Antibody substitutions against a colicin D immunity domain protein

The target was a colicin D immunity protein domain-containing protein from Campylobacteraceae.

Target sequence: MTYDELELEAYLLEILEEYKNFDNMDDEELYELMSNVASYMDDDYEEAYEYVTQFGPIDKKRILALDLPR

Starting antibody Fv, numbered sequentially along its heavy (H:) and light (L:) chains: VH: QVQLQESGPGLVKPSQTLSLTCSFSGFSLSTAGVAVGWIRQPSGKGLEWLAHIFGLDAKIYNPSLKSRLTISKDTSKNQVSLKITSVTAADTAVYFCAHLKLFRHNEHYWGQGTLVTVSS VL: DIQMTQSTSSLSASVGDRVTITCRASQSIYRGLNWYQQKPGKAVKLLIYYASSLASGVPSRFSGSGSGTDYTLTISSLQQEDFATYFCQQSYNIHWTFGQGTKLEIK

The predicted pose of the binder on its target:
């Protein structure tokens, strides 16, 4: 596990302890979360979604509605 | 009310390790999603973010500097520490610590800053 | 890495003037932008968050606007106490980056 992977895992755990699940985040918060994770993945938002959902479910329709960068 | 105050050595010689302390009150750094960050400003230049540390001990570093940075906290003393190894004149700056909460951008509070000069 | 540019490094104006300070991001930041005020010898103060939301305790003469890559801070009627340096900062992601600052000088 690289240093960036450990850093990102710790960040996700902070978020989940604060929010309990991703459904409790509003769209702006979820957009920012996806942007933060994607920044570790060369701005690959599909990879970011796959990573984040390892920690809990996010409705794919909701993600599509955010209109995240490609 | 949130208050933060930085303290540091004032003067550090090149190649040494710079150690800074942020002492704070009005919040606890043991709560998820609460953080303290470090930002610096070289004389006549812009602001540069260095690192954040969160209540569950998540640590996020500026990628360009991360090999030289170590952030840590002592929650019982309401303190955060930052160490910067192998300093040069480029590390001369005013150093600020700041409080933040995840996604709560209206809750950013900064200390007054402390000057650190790297000189022989 | 997201670069923030404030093309004007200093600006002179008189008390009562309307002043506009601009900030450009190297990519779209989806209104993830803060404005700060820095006065000599004082703590940095948050003015505006999410591009346009006024921070607590900030006078209503301060306002922010913009979207995409282009953002502005406006002071509707400049006061003597507004002499300061103003920074933009992207909050689009946790790896904060700042503009170089715009120093506002009162004539």
């Amino acid at each position: 596990m690289t240093y960036d992977e450990l850093e990102l895992e710790a960040y996700l755990l902070e978020i989940l302890e604060e929010y309990k699940n991703f459904d409790n985040m509003d769209d702006e918060e979820l957009y920012e979360l996806m942007s933060n994770v994607a920044s570790y993945m060369d701005d690959d938002y599909e990879e970011a979604y796959e990573y984040v959902t390892q920690f809990g479910p996010i409705d794919k329709k909701r993600i599509l509605a955010l209109d995240l960068p490609r | 009310q949130v208050q933060l105050q930085e303290s540091g050595p004032g003067l550090v010689k090149p190649s040494q390790t710079l150690s800074l302390t942020c002492s704070f009150s009005g919040f606890s750094l043991s709560t998820a999603g609460v953080a303290v960050g470090w930002i610096r400003q070289p004389s006549g230049k812009g602001l540069e973010w260095l690192a954040h540390i969160f209540g569950l001990d998540a640590k996020i570093y500026n990628p360009s500097l991360k090999s030289r940075l170590t952030i840590s906290k002592d929650t019982s003393k309401n303190q955060v520490s930052l160490k910067i190894t192998s300093v040069t004149a480029a590390d001369t700056a005013v150093y600020f610590c700041a409080h933040l909460k995840l996604f709560r951008h209206n809750e950013h509070y900064w200390g007054q800053g402390t000057l650190v000069t790297v000189s022989s | 890495d997201i670069q923030m540019t404030q093309s004007t490094s200093s600006l002179s104006a008189s008390v009562g003037d309307r002043v506009t300070i601009t900030c450009r991001a190297s990519q779209s930041i989806y209104r993830g932008l803060n404005w700060y005020q820095q006065k000599p010898g004082k703590a940095v103060k948050l003015l505006i968050y999410y591009a346009s939301s006024l921070a607590s305790g900030v006078p209503s003469r301060f306002s922010g606007s913009g979207s995409g890559t282009d953002y502005t801070l406006t002071i509707s009627s400049l006061q003597q106490e507004d002499f300061a340096t103003y920074f933009c900062q992207q909050s689009y992601n946790i790896h904060w980056t700042f503009g170089q600052g715009t120093k506002l000088e009162i004539k």

Every structure and binding outcome here came from prediction rather than measurement.

Design 1 combined H:A58D and H:Y61F. H:Ala58 had rested against the target's Ala10 and Glu14 (target residues carry no prefix), and the H:Tyr61 backbone had hydrogen-bonded to Glu7. For this variant, predicted binding strength shrank, leaving the starting antibody as the incumbent. The backbone bond survived, but the new aspartate lay close to Glu14, suggesting repulsion between like charges.

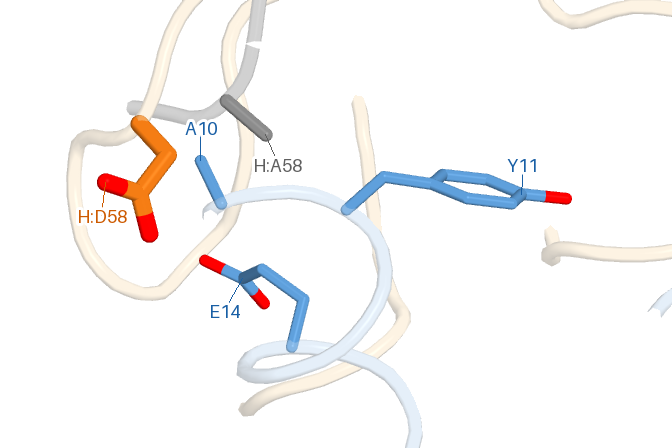
H:A58D is shown with the old side chain in gray, the new one in orange, and target Ala10, Tyr11 and Glu14 in blue. Throughout, dashed lines are the polar contacts of just the one model drawn; a bond that most other predictions lack is treated as absent in the text.

Design 2 carried H:F54L, H:F103T and L:Y30S. H:Phe54 had touched Glu14, L:Tyr30 had touched Tyr31, and H:Phe103, in CDR-H3, had nestled among Ile15, Tyr19, Met25, Glu29, Glu32 and Leu33. The modelled complex was far less stable. No reliable pose emerged, though replacing these rings with smaller groups plausibly removed useful packing.

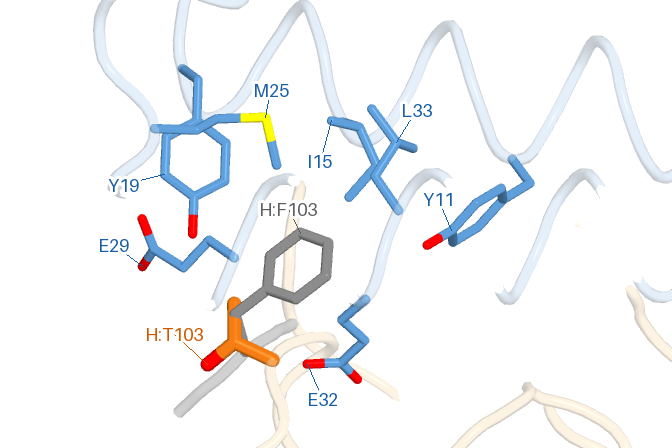
H:F103T is shown with target Ile15, Tyr19, Met25 and Leu33.

Design 3 paired H:F54Y and L:Y30F, at the rings contacting Glu14 and Tyr31. The model indicated essentially unaltered binding, and the incumbent stayed. Both contacts remained, and L:Phe30 also reached Pro69, suggesting that either aromatic side chain served at these positions.

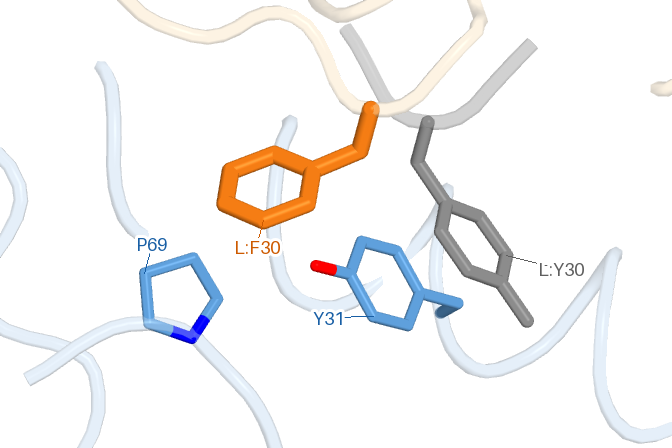
L:Y30F is shown with target Tyr31 and Pro69.

Design 4 made H:K59H, where lysine had grazed Glu7, and H:F103Y, in the patch around Ile15 and Met25. According to the prediction, the antibody became worse at holding the target. It adopted a different pose, with H:His59 making no consistent contact and H:Tyr103 only brushing Gln54. The added hydroxyl may have suited the largely nonpolar patch poorly, although it was not tested alone.

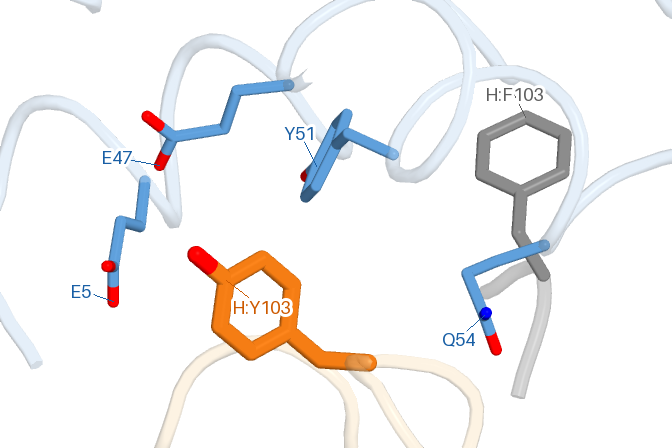
H:F103Y is shown with target Glu47, Tyr51 and Gln54, with the old binder laid onto the new pose.

Design 5 introduced H:K101R, L:Y50R and L:N93R. H:Lys101 had lacked a steady partner, L:Tyr50 had skimmed Glu28, and L:Asn93 had leaned on Asn36. Predicted binding strength grew greatly, and this design became the incumbent. H:Arg101 formed a salt bridge with Glu18, L:Arg50 with Glu28, and L:Arg93 with Asp43. L:Arg93 also hydrogen-bonded to Ser35 and Tyr45 and lay against Ser39. Long, positive side chains probably complemented the acidic surface, though their individual shares were unresolved.

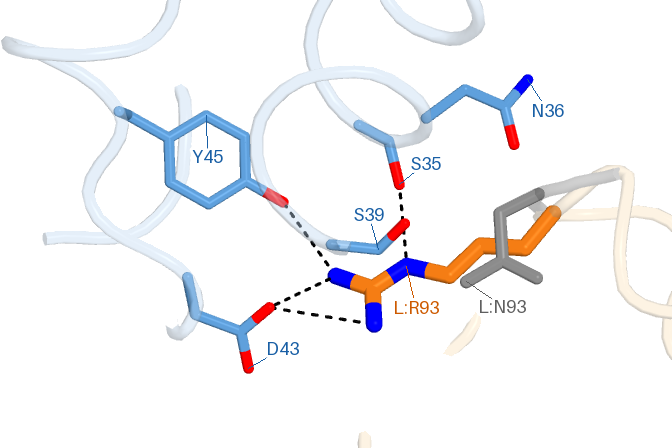
L:N93R is shown with target Ser35, Asn36, Ser39, Asp43 and Tyr45.

Design 6 added H:A32K, H:F103W and L:S91H to that incumbent. H:Ala32 had contacted Glu17 and Glu18, H:Phe103 had occupied its usual patch, and L:Ser91 had just reached Glu32. Following these substitutions, the computed complex was much less stable. With no dependable pose, crowding by the larger side chains was only a possible explanation.

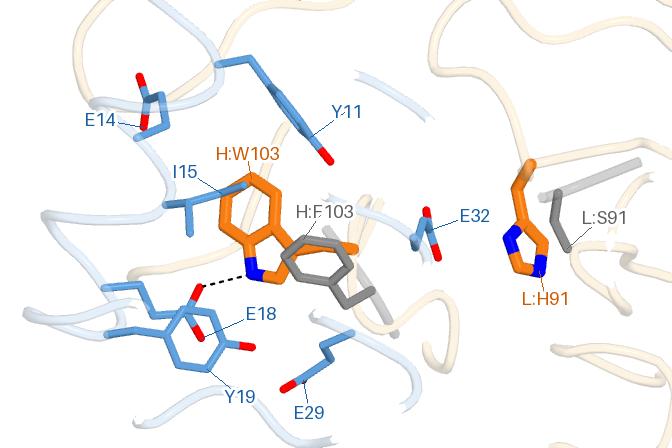
H:F103W and L:S91H are shown with target Ile15, Tyr19, Glu29 and Glu32.

Design 7 altered CDR-H2 with H:G55Y and H:L56T. H:Gly55 had lightly touched Glu14, while H:Leu56 had lain against Glu14 and Glu17 and bonded to Glu14 through its backbone. The model returned severely impaired binding and could not place the antibody reliably. Losing a flexible glycine beside a new beta-branched residue may have distorted the loop that held Glu14.

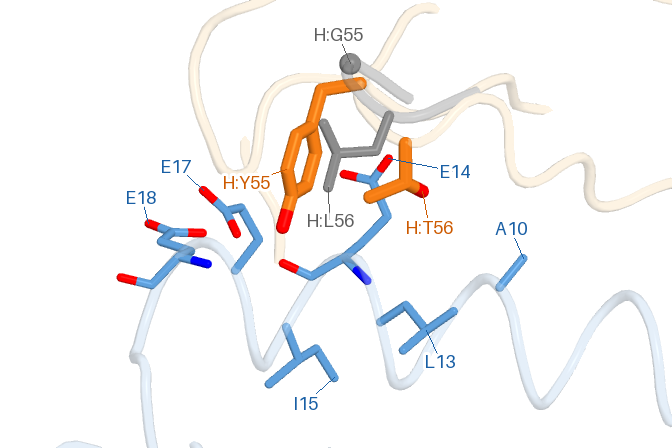
H:G55Y and H:L56T are shown with target Leu13, Glu14 and Glu17, with the variant laid onto the earlier pose.

Design 8 combined H:F103N, L:R93G and L:H95L. H:Phe103 had covered the Ile15 patch, L:Arg93 had bridged to Asp43, and L:His95 had packed against and hydrogen-bonded to Tyr40. The antibody was predicted to hold the target far less well. H:Asn103 bonded to Tyr11 and the Glu29 backbone, while L:Gly93 and L:Leu95 kept only glancing contacts. The new polar bonds apparently could not replace the lost packing and charge pairing.

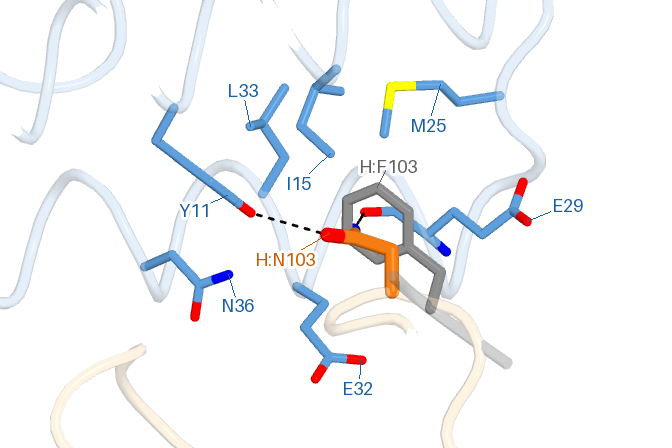
H:F103N is shown with target Tyr11, Ile15, Met25 and Glu29.

Design 9 carried H:I60N, L:S91N and L:Y92N. H:Ile60 had rested on Tyr11, and L:Ser91 had grazed Glu32. L:Tyr92 had packed against Tyr31 and Ser35, hydrogen-bonding to Ser35 and Tyr45. For this variant, computed binding strength fell. H:Asn60 bonded to Tyr40 instead of touching Tyr11, the neighbouring H:Tyr61 lost its backbone bond to Glu7, and L:Asn92 no longer reached Tyr45. Contact at L:Asn91 changed little, so the other substitutions were likelier causes.

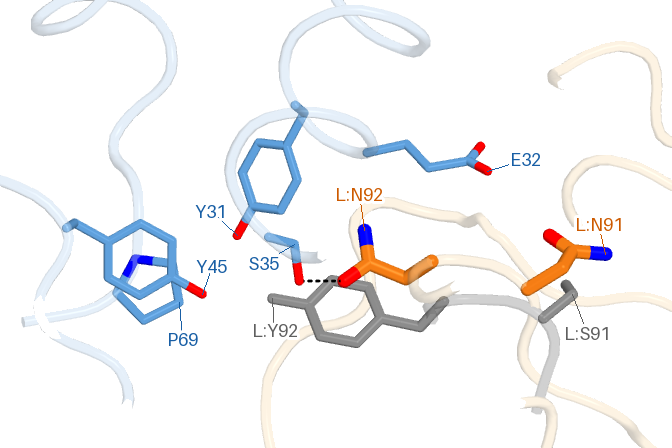
L:Y92N and L:S91N are shown with target Tyr31, Glu32, Ser35 and Tyr45.

Design 10 made H:F103T, H:R104Y and L:R50Y. Beside H:Phe103 in its patch, H:Arg104 had paired with Glu18 and hydrogen-bonded to Tyr19, while L:Arg50 had paired with Glu28. The predicted complex became far less stable. H:Thr103 reached only Tyr19 and Glu29, H:Tyr104 found no lasting partner, and L:Tyr50 lay against Glu28 and Tyr31. Reduced packing and charge in CDR-H3 offered a likely explanation.

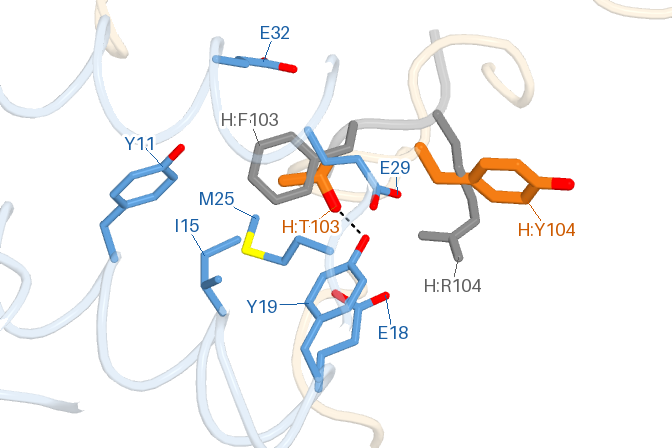
H:F103T and H:R104Y are shown with target Ile15, Glu18, Tyr19 and Glu29.

Design 11 paired H:K59R, where lysine had brushed Glu7, with L:R50Y, where arginine had bridged to Glu28. The model indicated improved binding, and both substitutions passed into the new incumbent. H:Arg59 and L:Tyr50 only grazed those glutamates, while L:Tyr30 gained a hydrogen bond to Tyr31. These contacts did not clearly explain the gain, but the Glu28 salt bridge appeared dispensable.

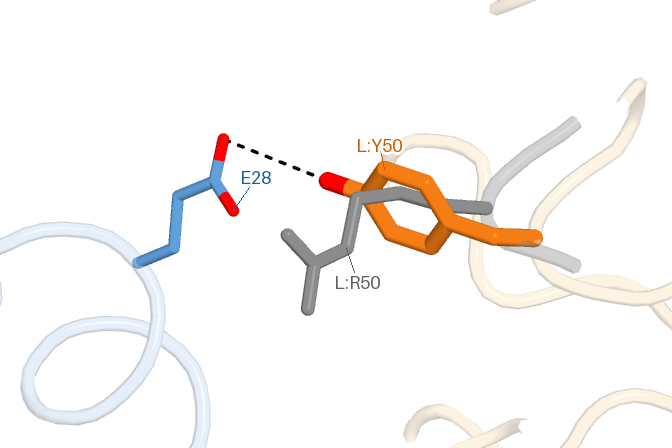
L:R50Y is shown with target Glu28.

Design 12 introduced H:A58F, H:Y61K and L:R93N. H:Ala58 had touched Ala10 and Glu14, the H:Tyr61 backbone had bonded to Glu7, and L:Arg93 had engaged Ser35, Asn36, Ser39 and Asp43. According to the prediction, the antibody's hold became much worse. H:Phe58 spread onto Glu7 and Tyr11, but H:Lys61 disengaged, L:Asn93 scarcely met the target, and H:Lys66 lost its salt bridge to Glu7. Extra packing seemingly failed to offset the lost polar interactions.

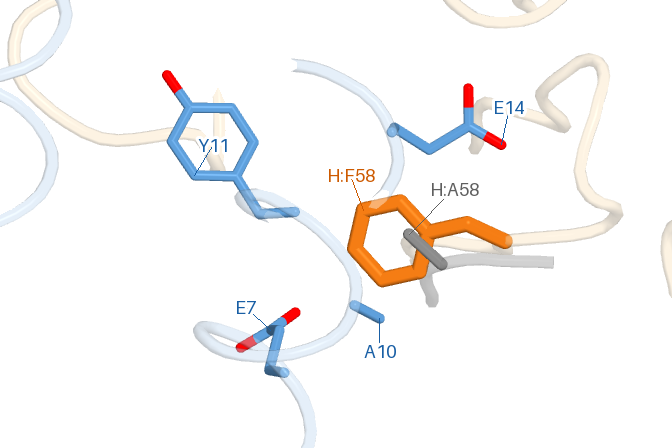
H:A58F is shown with target Glu7, Ala10, Tyr11 and Glu14.

Design 13 changed CDR-L3 through L:R93H and L:H95I, replacing the partners of Asp43 and Tyr40. Predicted binding strength shrank sharply. L:His93 retained only Ser39, and L:Ile95 made no consistent contact. Histidine, shorter and mostly neutral, probably could not stand in for arginine, and isoleucine's side chain offered Tyr40 no hydrogen bond.

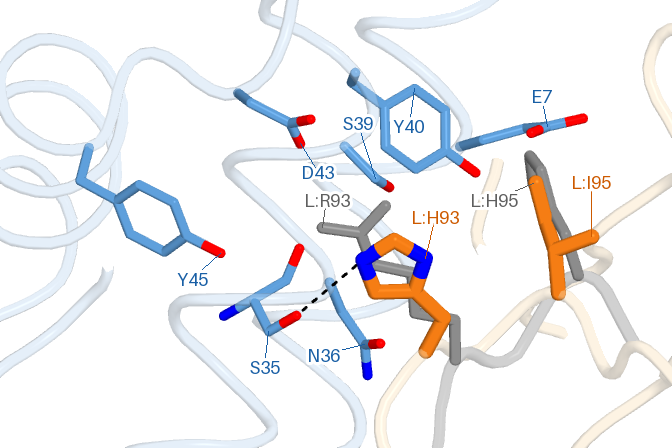
L:R93H and L:H95I are shown with target Ser35, Ser39, Tyr40 and Asp43.

Design 14 combined H:G33Q, H:F54N and H:L102F. The H:Gly33 backbone and H:Phe54 ring had both met Glu14, and H:Leu102 had rested on Tyr11. Following these substitutions, the modelled complex was far less stable. No trustworthy pose was available to explain this, though added bulk near Glu14 or loss of the ring could have contributed.

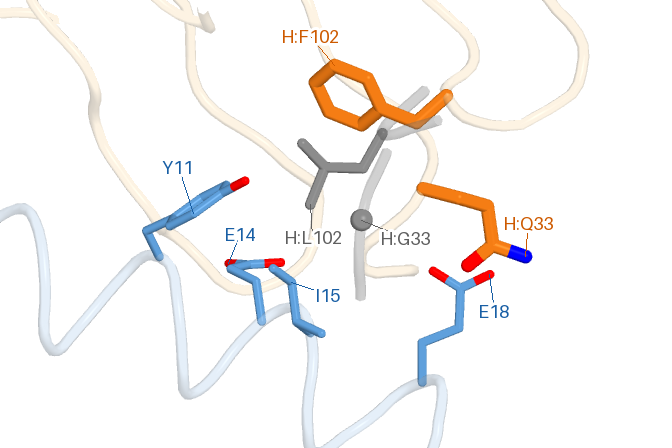
H:L102F and H:G33Q are shown with target Tyr11, Glu14, Ile15 and Glu18, with the variant laid onto the earlier pose.

Design 15 carried H:F54L, H:F103T and H:R104Y. H:Phe54 had touched Glu14, H:Phe103 had filled the Ile15 patch, and H:Arg104 had bridged to Glu18 and Glu29. The model reported greatly impaired binding. H:Leu54 still touched Glu14, but H:Thr103 made only faint contacts, and H:Tyr104 met Glu32 with the salt bridges gone. This again pointed toward the CDR-H3 changes, without separating them.

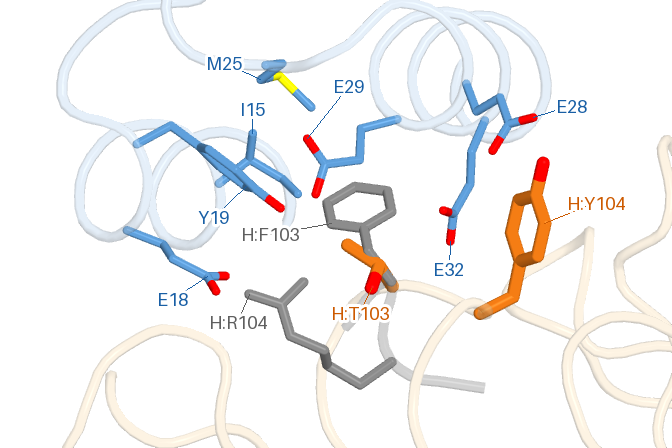
H:F103T and H:R104Y are shown with target Glu18, Tyr19, Glu29 and Glu32.

The best overall was design 11, which differed from the start by H:K59R, H:K101R and L:N93R and was predicted to bind far better, with a confidently modelled interface.

Its sequence: VH: QVQLQESGPGLVKPSQTLSLTCSFSGFSLSTAGVAVGWIRQPSGKGLEWLAHIFGLDARIYNPSLKSRLTISKDTSKNQVSLKITSVTAADTAVYFCAHLRLFRHNEHYWGQGTLVTVSS VL: DIQMTQSTSSLSASVGDRVTITCRASQSIYRGLNWYQQKPGKAVKLLIYYASSLASGVPSRFSGSGSGTDYTLTISSLQQEDFATYFCQQSYRIHWTFGQGTKLEIK

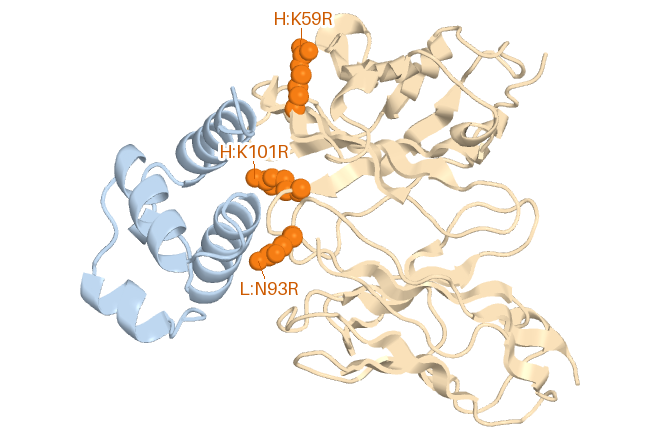
The whole final complex is shown with the target in pale blue, the antibody in pale orange, and H:K59R, H:K101R and L:N93R as orange spheres.

Against this acidic, largely helical site, the predictions favored a hydrophobic anchor supported by well-placed positive charges. H:Phe103 supplied the anchor among Ile15, Tyr19 and Met25. Every design replacing it fared worse, though each also carried other substitutions. H:Arg101 and H:Arg104 together met Glu18 and Glu29, and L:Arg93 met Asp43, whereas Glu28 seemed to need no charged partner.

The predictions also favored keeping H:Gly33, H:Gly55, H:Leu56 and H:Ala58 around Glu14, which was held largely by backbone hydrogen bonds, along with L:Tyr92 against Tyr31 and Ser35 and a hydrogen-bonding L:His95 beside Tyr40. Phenylalanine or tyrosine appeared acceptable at H:54 and L:30. The designs they disfavored put negative charge or bulk near Glu14, made the anchor smaller, larger or more polar, or stripped arginines from CDR-H3 and CDR-L3.